A nanobody against a Ferrimonas lipoprotein carrier

The target is the outer-membrane lipoprotein carrier protein of Ferrimonas. The site is built largely from strands, with adjoining loops and helical residues, and mixes hydrophobic side chains with acidic and amide groups.

Target sequence: MNKPFYAAALMGLAAMPLTANEADALQQRLAALSQFSAEFEQQAFDFDGQLVQESQGLIALQAPLRFAWEQSEPEPLTLVSDGEAVWYFDPFVEQVTVTPVEQALAQTPLALISSQDSALWAQWQVSKVDGCYQLVQKEQPEITMGICFSGEAIESLTLTDAQGTKTVMSLKAFSDQPVAAERFVFEPADGVFIDDQR

Starting nanobody: QVQLVESGGGLVQAGGSLRLSCAASGFDNPVWRMEWYRQAPGKEREGLGAIFTNGHGTRYADSVKGRFTISRDNAKNTVYLQMNSLKPEDTAVYYCNVRTFENIFNNYSYWGQGTQVTVSA

Computed backbone of the complex, before any changes:
């Protein structure tokens, strides 16, 4: 009576790729930064790699969807989200343009920083390289973003749009201390023209 | 590829008129506004005025108010600077600037190469 030979092959558990978890890791890391302020320097490069914009100023953010962008160079510009609309104030022409906040944030790193919406996060393939997160839009993979950290602080944000224009925003003097709520309110002075595109 | 082409510069006598054009092309993002600037030798660049796509926000620097007029042709994506009653102090390189808006992060400014205007006494 011959007993069959039992070869028990223990196949090791296939480790799931860690890259499948990088979106969750980035989202958790950004959730811990529910508010912050920083100095910014921004550079934009056209598709030929030529510098077309260099600017600097202050940025503050308070999730959800509140932010303030106060450009000082090359010329003053104020951009404020109150959580519902974005107010673009240009003191040179004394005009404000108002847009829905969702439209103003679309396809930007600030949308991901300011939102935990799972449908939004599902649009992006996330990977990590050398302390930076790289994000590729799943339906338009020419659109990419980068979020780099130095310790717990955001060091830089990048965006490559559909035309290949690359914008790099570097953050300095980063602070996660509370930001005063009045930073996120814009009230036009008398005589300011309002271009309401809501 | 974004291109801004200024034209219409040249030599003109004081009291004369000149019309500058700035043709904009290669923008996929909506043009938010178009602006005219000038820079005289040894001076800082001076903003002259701006016009939005919807025609709102036209403003003129005090140095040119009443003499210069900005207009646009949306079908040609072109902005014009009509300069009347020219003075020698209007001698400068004139630049067009275009601002686009897609979102708050893609809020870019583009400069033309400039066109020389020389006003002789």
């Amino acid at each position: 009576m011959n007993k069959p030979f039992y070869a028990a092959a223990l196949m090791g558990l296939a480790a799931m790729p860690l890259t499948a978890n990088e979106a969750d890791a980035l989202q958790q890391r950004l959730a811990a930064l529910s508010q912050f302020s920083a100095e910014f320097e921004q550079q934009a490069f056209d598709f030929d790699g030529q510098l077309v914009q260099e600017s600097q100023g202050l940025i503050a953010l308070q999730a959800p969807l509140r932010f303030a962008w106060e450009q000082s160079e090359p010329e003053p510009l104020t951009l404020v989200s109150d959580g519902e609309a974005v107010w673009y104030f240009d003191p040179f022409v004394e005009q404000v343009t108002v847009t829905p906040v969702e439209q103003a944030l679309a396809q930007t790193p600030l949308a991901l920083i300011s939102s935990q919406d799972s449908a939004l996060w599902a649009q992006w393939q996330v990977s990590k390289v050398d302390g930076c997160y790289q994000l590729v839009q799943k339906e338009q993979p020419e659109i990419t973003m980068g979020i780099c950290f130095s310790g717990e602080a955001i060091e830089s944000l990048t965006l490559t749009d559909a035309q290949g224009t690359k914008t790099v925003m570097s953050l300095k003097a980063f602070s996660d201390q509370p930001v005063a709520a009045e930073r996120f309110v814009f009230e036009p002075a008398d005589g300011v023209f309002i271009d309401d595109q809501r | 590829q974004v291109q801004l082409v200024e034209s219409g510069g040249g030599l003109v006598q004081a009291g004369g008129s000149l019309r500058l054009s700035c043709a904009a092309s290669g923008f996929d993002n909506p043009v938010w506004r178009m602006e005219w600037y000038r820079q005289a030798p040894g001076k800082e660049r001076e903003g002259l005025g701006a016009i939005f796509t919807n025609g709102h926000g036209t403003r003129y620097a005090d140095s040119v108010k009443g003499r210069f007029t900005i207009s646009r042709d949306n079908a040609k994506n072109t902005v014009y600077l009509q300069m009347n009653s020219l003075k020698p102090e209007d001698t400068a390189v004139y630049y067009c600037n275009v601002r686009t808006f897609e979102n708050i992060f893609n809020n870019y400014s583009y400069w033309g190469q400039g066109t020389q205007v020389t006003v002789s006494a």

Both chains are numbered sequentially, without an antibody numbering scheme. Every structure and binding outcome here is a computer prediction, not a measurement. Each variant is made from, and compared with, the working design, meaning the best so far. Substitutions are always in the binder.

Variant 1. I'd call G47->P, F52->Y and N54->G neutral for predicted binding. In CDR2, Y52 keeps phenylalanine's packing on target V93 and Q95 and adds a hydrogen bond to D90, while G54 gives up the bond to target D195. Gain and loss may cancel. Framework P47 makes no lasting contact.

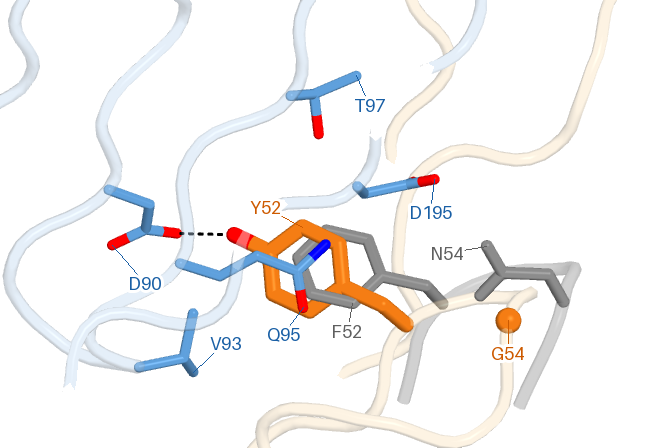
F52->Y and N54->G near target D90, V93, Q95 and D195, with old side chains gray, new ones orange and target residues blue. Throughout, dashed lines are the polar contacts of just the one model drawn; some don't hold up in repeat predictions, and the text doesn't count them.

Variant 2. All told, the D28->E, F101->Q, I104->M variant is predicted to bind more weakly. It has no reliably modelled position, so its contacts cannot be read. In the working design, CDR3's F101 lies against target Y88 and A104, and I104 among target F67, L79, L105 and L110. Polar glutamine may suit these greasy surroundings poorly.

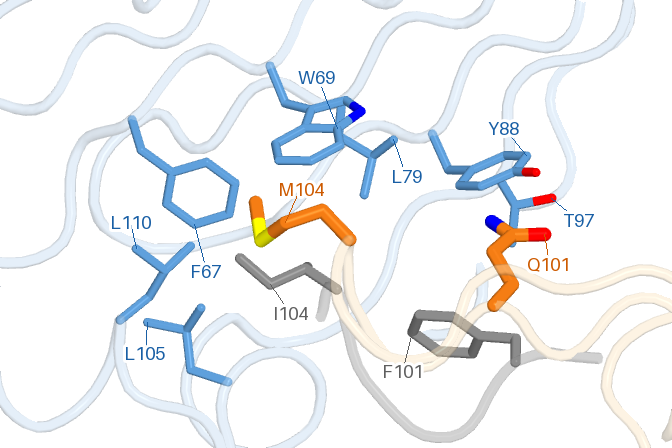
I104->M and F101->Q with target F67, L79, Y88 and L110.

Variant 3. Introducing F52->A, F101->I and S109->E raises predicted affinity, and this becomes the working design. The binder shifts. Small A52 still meets target V93 and Q95, I101 reaches target L77 and L79 as well as Y88, and binder T53 gains hydrogen bonds to target Q95 and D195. Position 109 loses its backbone bond to target Q53. Smaller side chains may permit better seating, though no single substitution can be credited.

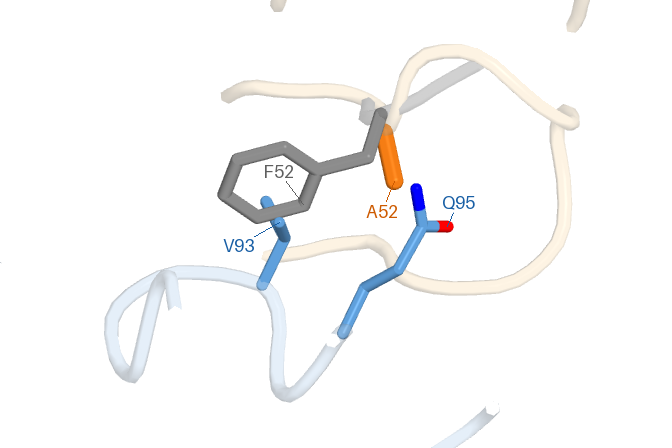
F52->A beside target V93 and Q95, with the old binder laid onto the new pose.

Variant 4. I'd call I101->F with E109->Y neutral in the prediction. The restored phenylalanine covers the same target residues as isoleucine, L77, L79 and Y88, suggesting that either hydrophobic shape serves. Y109 adds packing on target Q53 and a hydrogen bond to E75, but binder T53 loses its bond to target Q95.

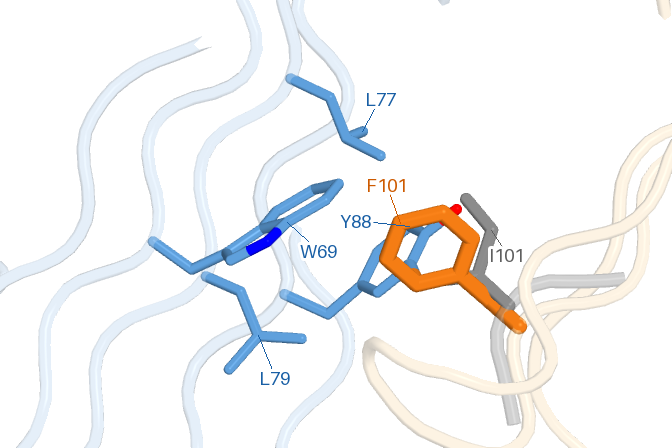
I101->F with target W69, L77, L79 and Y88.

Variant 5. The R99->S, Y108->M, Y110->T variant is expected to bind no differently. These CDR3 changes remove a salt bridge to target E75 and Y108's contacts with target D161 and T165; position 110 had little contact to lose. Binder N106 picks up a hydrogen bond to target D161, so the lost interactions appear dispensable or replaceable.

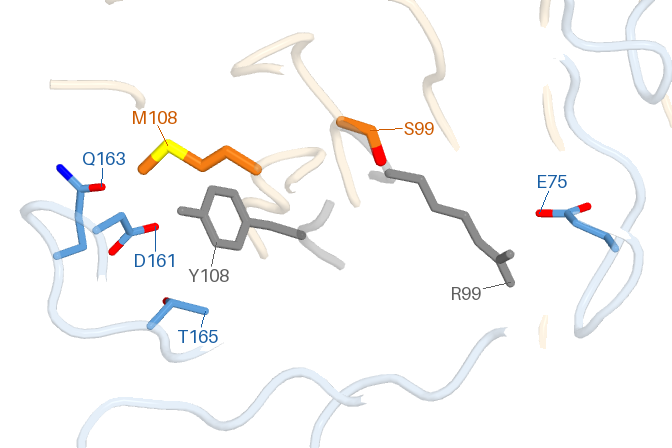
Y108->M and R99->S near target E75, D161 and T165.

Variant 6. Introducing P30->Y, I101->Y and N103->F leaves predicted affinity about the same. Y30, in CDR1, hydrogen-bonds to target Q103. Y101 bonds to target Y88 but leaves L77 and L79, and F103 only grazes target A104 and T108, where asparagine packed. New polar contacts seem merely to offset lost ones.

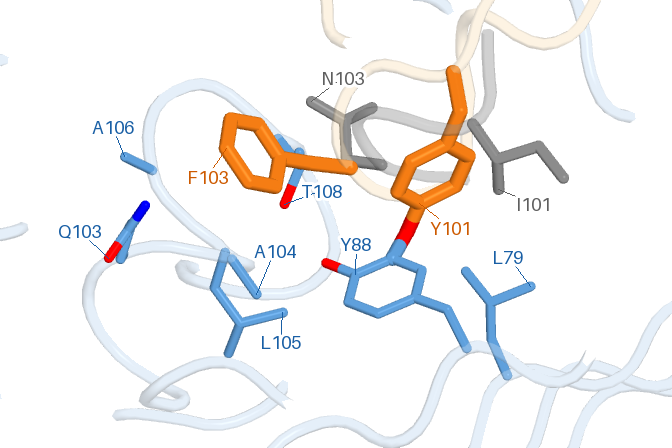
N103->F and I101->Y with target L79, Y88, A104 and T108.

Variant 7. I'd call P30->Y, A52->L and I104->W a predicted loser for binding. Y30 makes no stable contact, and L52 meets the same target residues as alanine. W104 keeps target W69, L79 and L110 but trades F67 for I59 and M169. Binder T53 loses both hydrogen bonds. The added bulk may disturb the fit, even though tryptophan matches the hydrophobic chemistry.

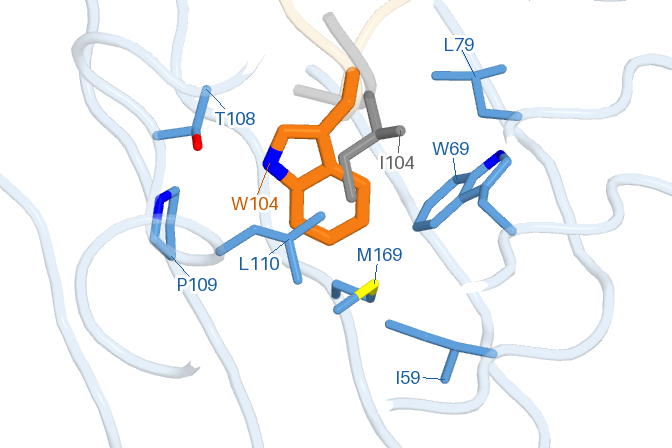
I104->W among target I59, W69, L79, L110 and M169.

Variant 8. All told, the V31->T, A50->F, N103->P variant is predicted to bind far more weakly. No dependable complex emerges, leaving the cause uncertain. A50, in CDR2, lay against target F92, where a ring may not fit. N103 lay against target A104 and T108, and proline there could distort CDR3. V31 had no regular contact.

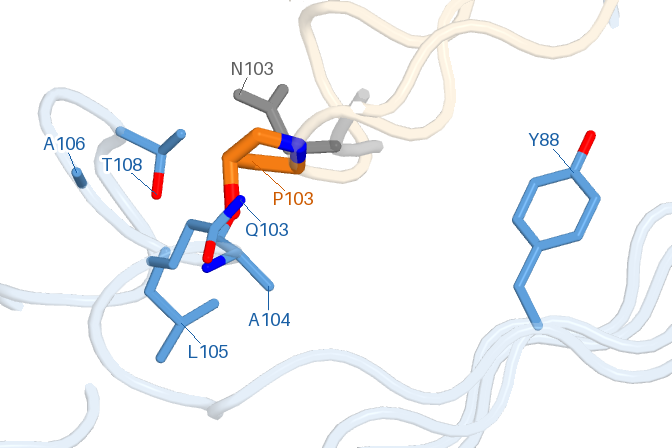
N103->P near target A104, L105, A106 and T108.

Variant 9. Introducing T53->P, R99->H and N107->Q maintains predicted affinity. P53 loses the hydrogen bonds to target Q95 and D195, H99 loses the salt bridge to target E75, and binder Q107 only brushes target W69, Q71 and their neighbours. With so little gained in return, those polar links look nonessential.

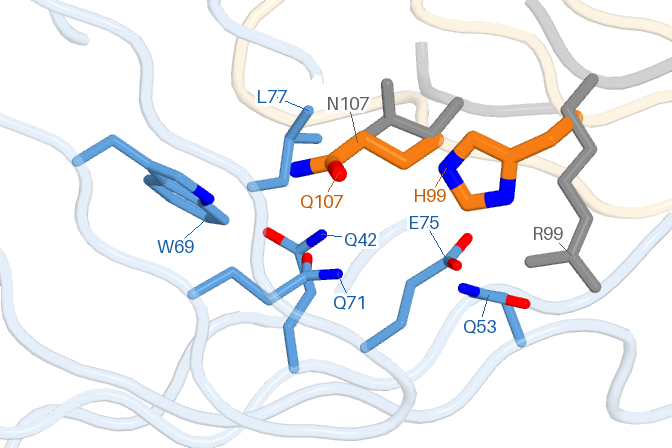
N107->Q and R99->H near target Q53, W69, Q71 and E75.

Variant 10. I'd call I101->M, N107->R and Y108->A a draw for predicted binding. Long R107 reaches what asparagine could not, lying against target W69, L77 and Y88 and hydrogen-bonding to Q71. However, M101 retains only target Y88, and A108 gives up target D161 and T165. These losses may mask a gain.

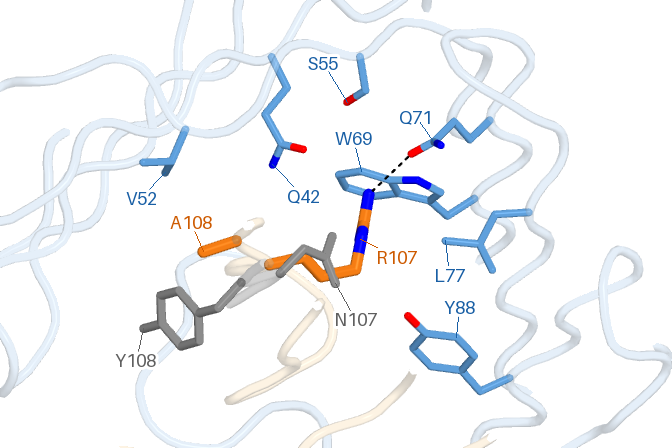
N107->R and Y108->A with target V52, W69, Q71, L77 and Y88.

Variant 11. The A50->L, F105->Y variant is expected to bind more weakly. L50 still rests on target F92. F105, in CDR3, occupies a largely hydrophobic pocket of target T108, P109, L110, L157, L159, T167 and M169. Tyrosine loses L157 and L159, and its backbone bond moves from target T167 to Q42. The hydroxyl may be unwelcome beside the leucines, although L50 could also contribute.

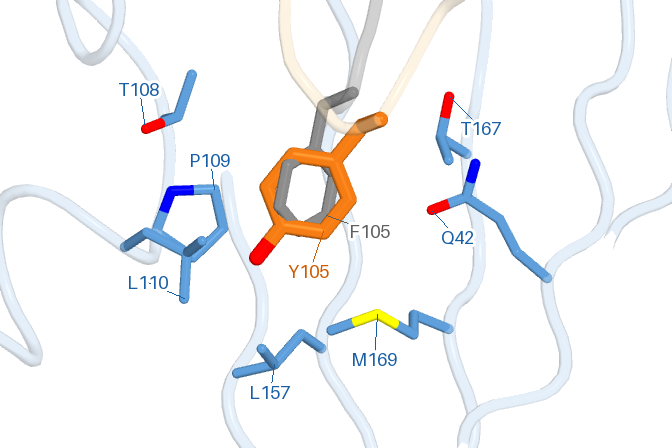
F105->Y with target Q42, P109, L110, L157 and M169.

Variant 12. Introducing N54->S, I104->P and N106->Y raises predicted affinity, giving a new working design. S54 preserves asparagine's hydrogen bond to target Q95 and packing on F193. P104 keeps target F67, W69, L79 and L110 and adds a backbone bond to Q42, while binder N103 gains one to the backbone of target A104. Y106 makes only glancing contact. Proline may hold CDR3 in a favorable shape, but its effect is not isolated.

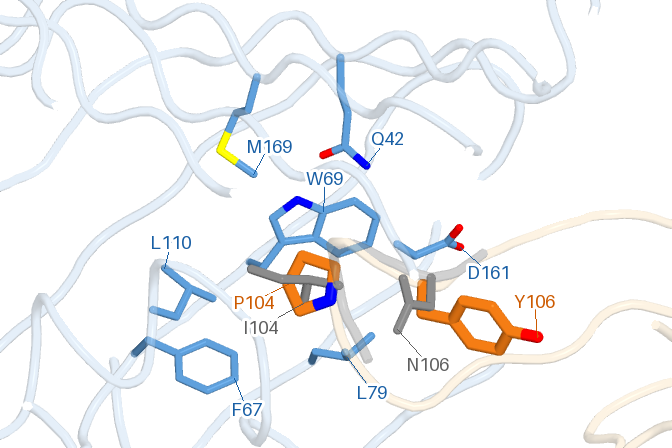
I104->P and N106->Y with target Q42, F67, W69, L79, L110 and D161.

Variant 13. I'd call S54->V, P104->F and F105->M a loser for predicted binding. The binder moves, and V54 cannot make serine's hydrogen bond to target Q95. F104 loses target F67 and Q42, while M105 takes over the Q42 bond but loses target T108, L110 and L157. A larger residue at 104 and a flexible one at 105 seem to fill this cavity less well.

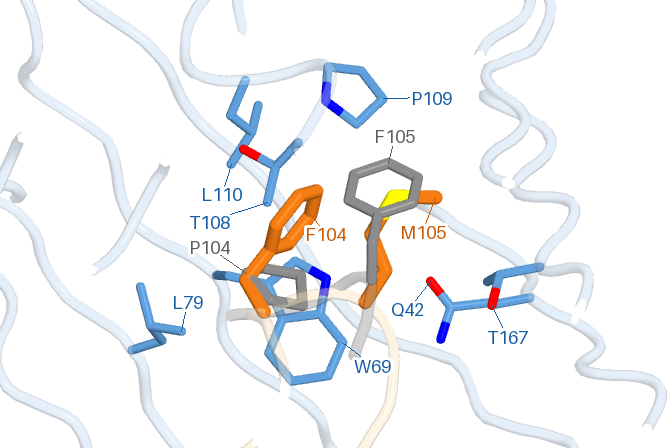
F105->M and P104->F among target Q42, W69, L79, T108 and L110.

Variant 14. All told, the T100->I, N107->R variant is predicted to bind more strongly, and it becomes the working design. R107 keeps target Q53, adds W69 and hydrogen-bonds to Q71; arginine offers both a packing surface and a polar tip. Binder I101, E102 and Y106 gain contacts with target L77, Y88 and Q107, respectively. Position 100 has no persistent contact before or after, but isoleucine could help by shaping the loop.

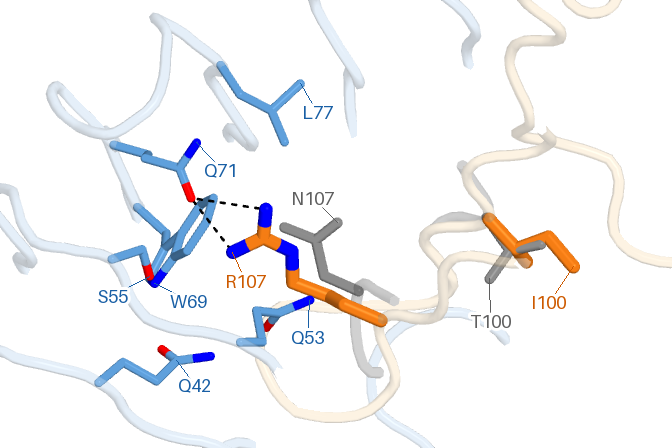
N107->R and T100->I near target Q53, W69, Q71 and L77.

Variant 15. Introducing S54->A and I101->L sharply lowers predicted affinity. A54 stays against target F193 and D195 but lacks the hydroxyl that bonded to Q95. L101 leaves target L77 and L79 for Y88 and T97, and the binder shifts, pulling its V31 and H56 from their partners. Position 101 accepted other shapes earlier, so either the lost bond matters or this later interface is less forgiving.

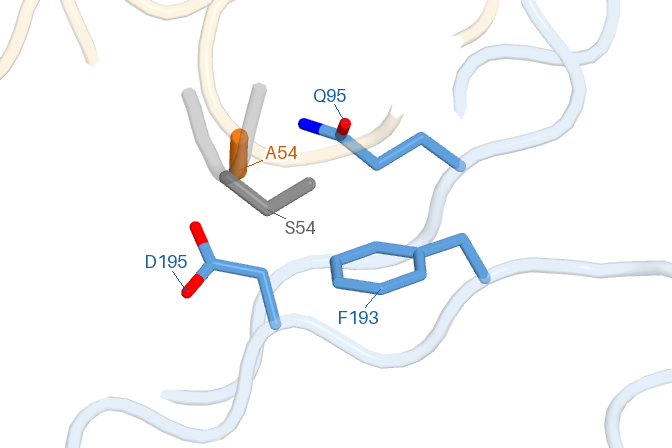
S54->A beside target Q95, F193 and D195.

Variant 16. I'd call A50->S, I51->R and S54->R a heavy loser for predicted binding. S50 still touches target F92, and R51 makes no lasting contact. R54 forms a salt bridge with target D195 but loses serine's bond to Q95, and the binder shifts again. The charge pair seems insufficient to offset the rearrangement, which R51 might also provoke by altering CDR2.

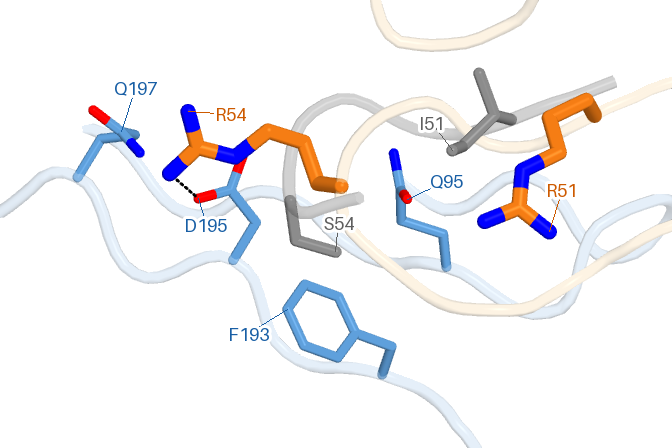
S54->R and I51->R near target Q95, F193, D195 and Q197.

The best design overall is variant 14, carrying F52->A, N54->S, T100->I, F101->I, I104->P, N106->Y, N107->R and S109->E. It is predicted to bind far better than the starting nanobody, with a confidently modelled interface.

Final sequence: QVQLVESGGGLVQAGGSLRLSCAASGFDNPVWRMEWYRQAPGKEREGLGAIATSGHGTRYADSVKGRFTISRDNAKNTVYLQMNSLKPEDTAVYYCNVRIIENPFYRYEYWGQGTQVTVSA

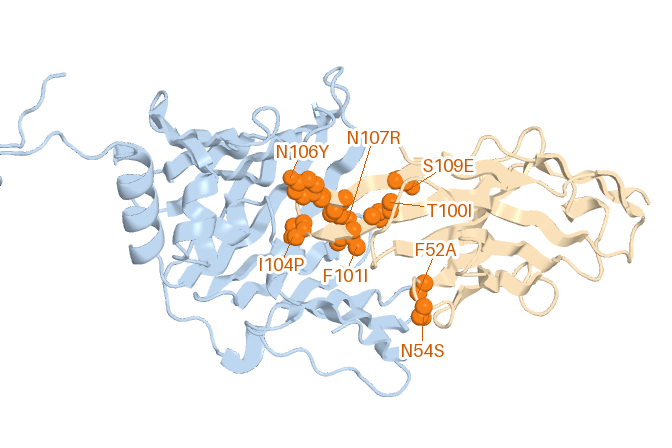
The whole final complex, with the target pale blue, the binder pale orange and side chains that differ from the start as orange spheres.

For this target, the predictions favor a hydrophobic CDR3 anchor: compact proline at binder position 104 against target W69, L79 and L110, phenylalanine at 105 reaching target L157, L159 and M169, and a nonpolar residue such as isoleucine at 101 over target L77 and L79. Arginine at 107 complements these by spanning target W69 and Q71. In CDR2, they favor alanine at 50 and 52 against target F92 and V93, and a small hydrogen-bonding residue at 54 facing target Q95. Binder R33 pairs with target E75 and D90 but was never varied, while positions 53, 99 and 108 appear tolerant.

The predictions argue against bulky aromatics at 104, replacing F105 or A50, and giving up the bond from 54 to target Q95 once it has formed. Because substitutions were always tested in groups, these preferences remain inferences.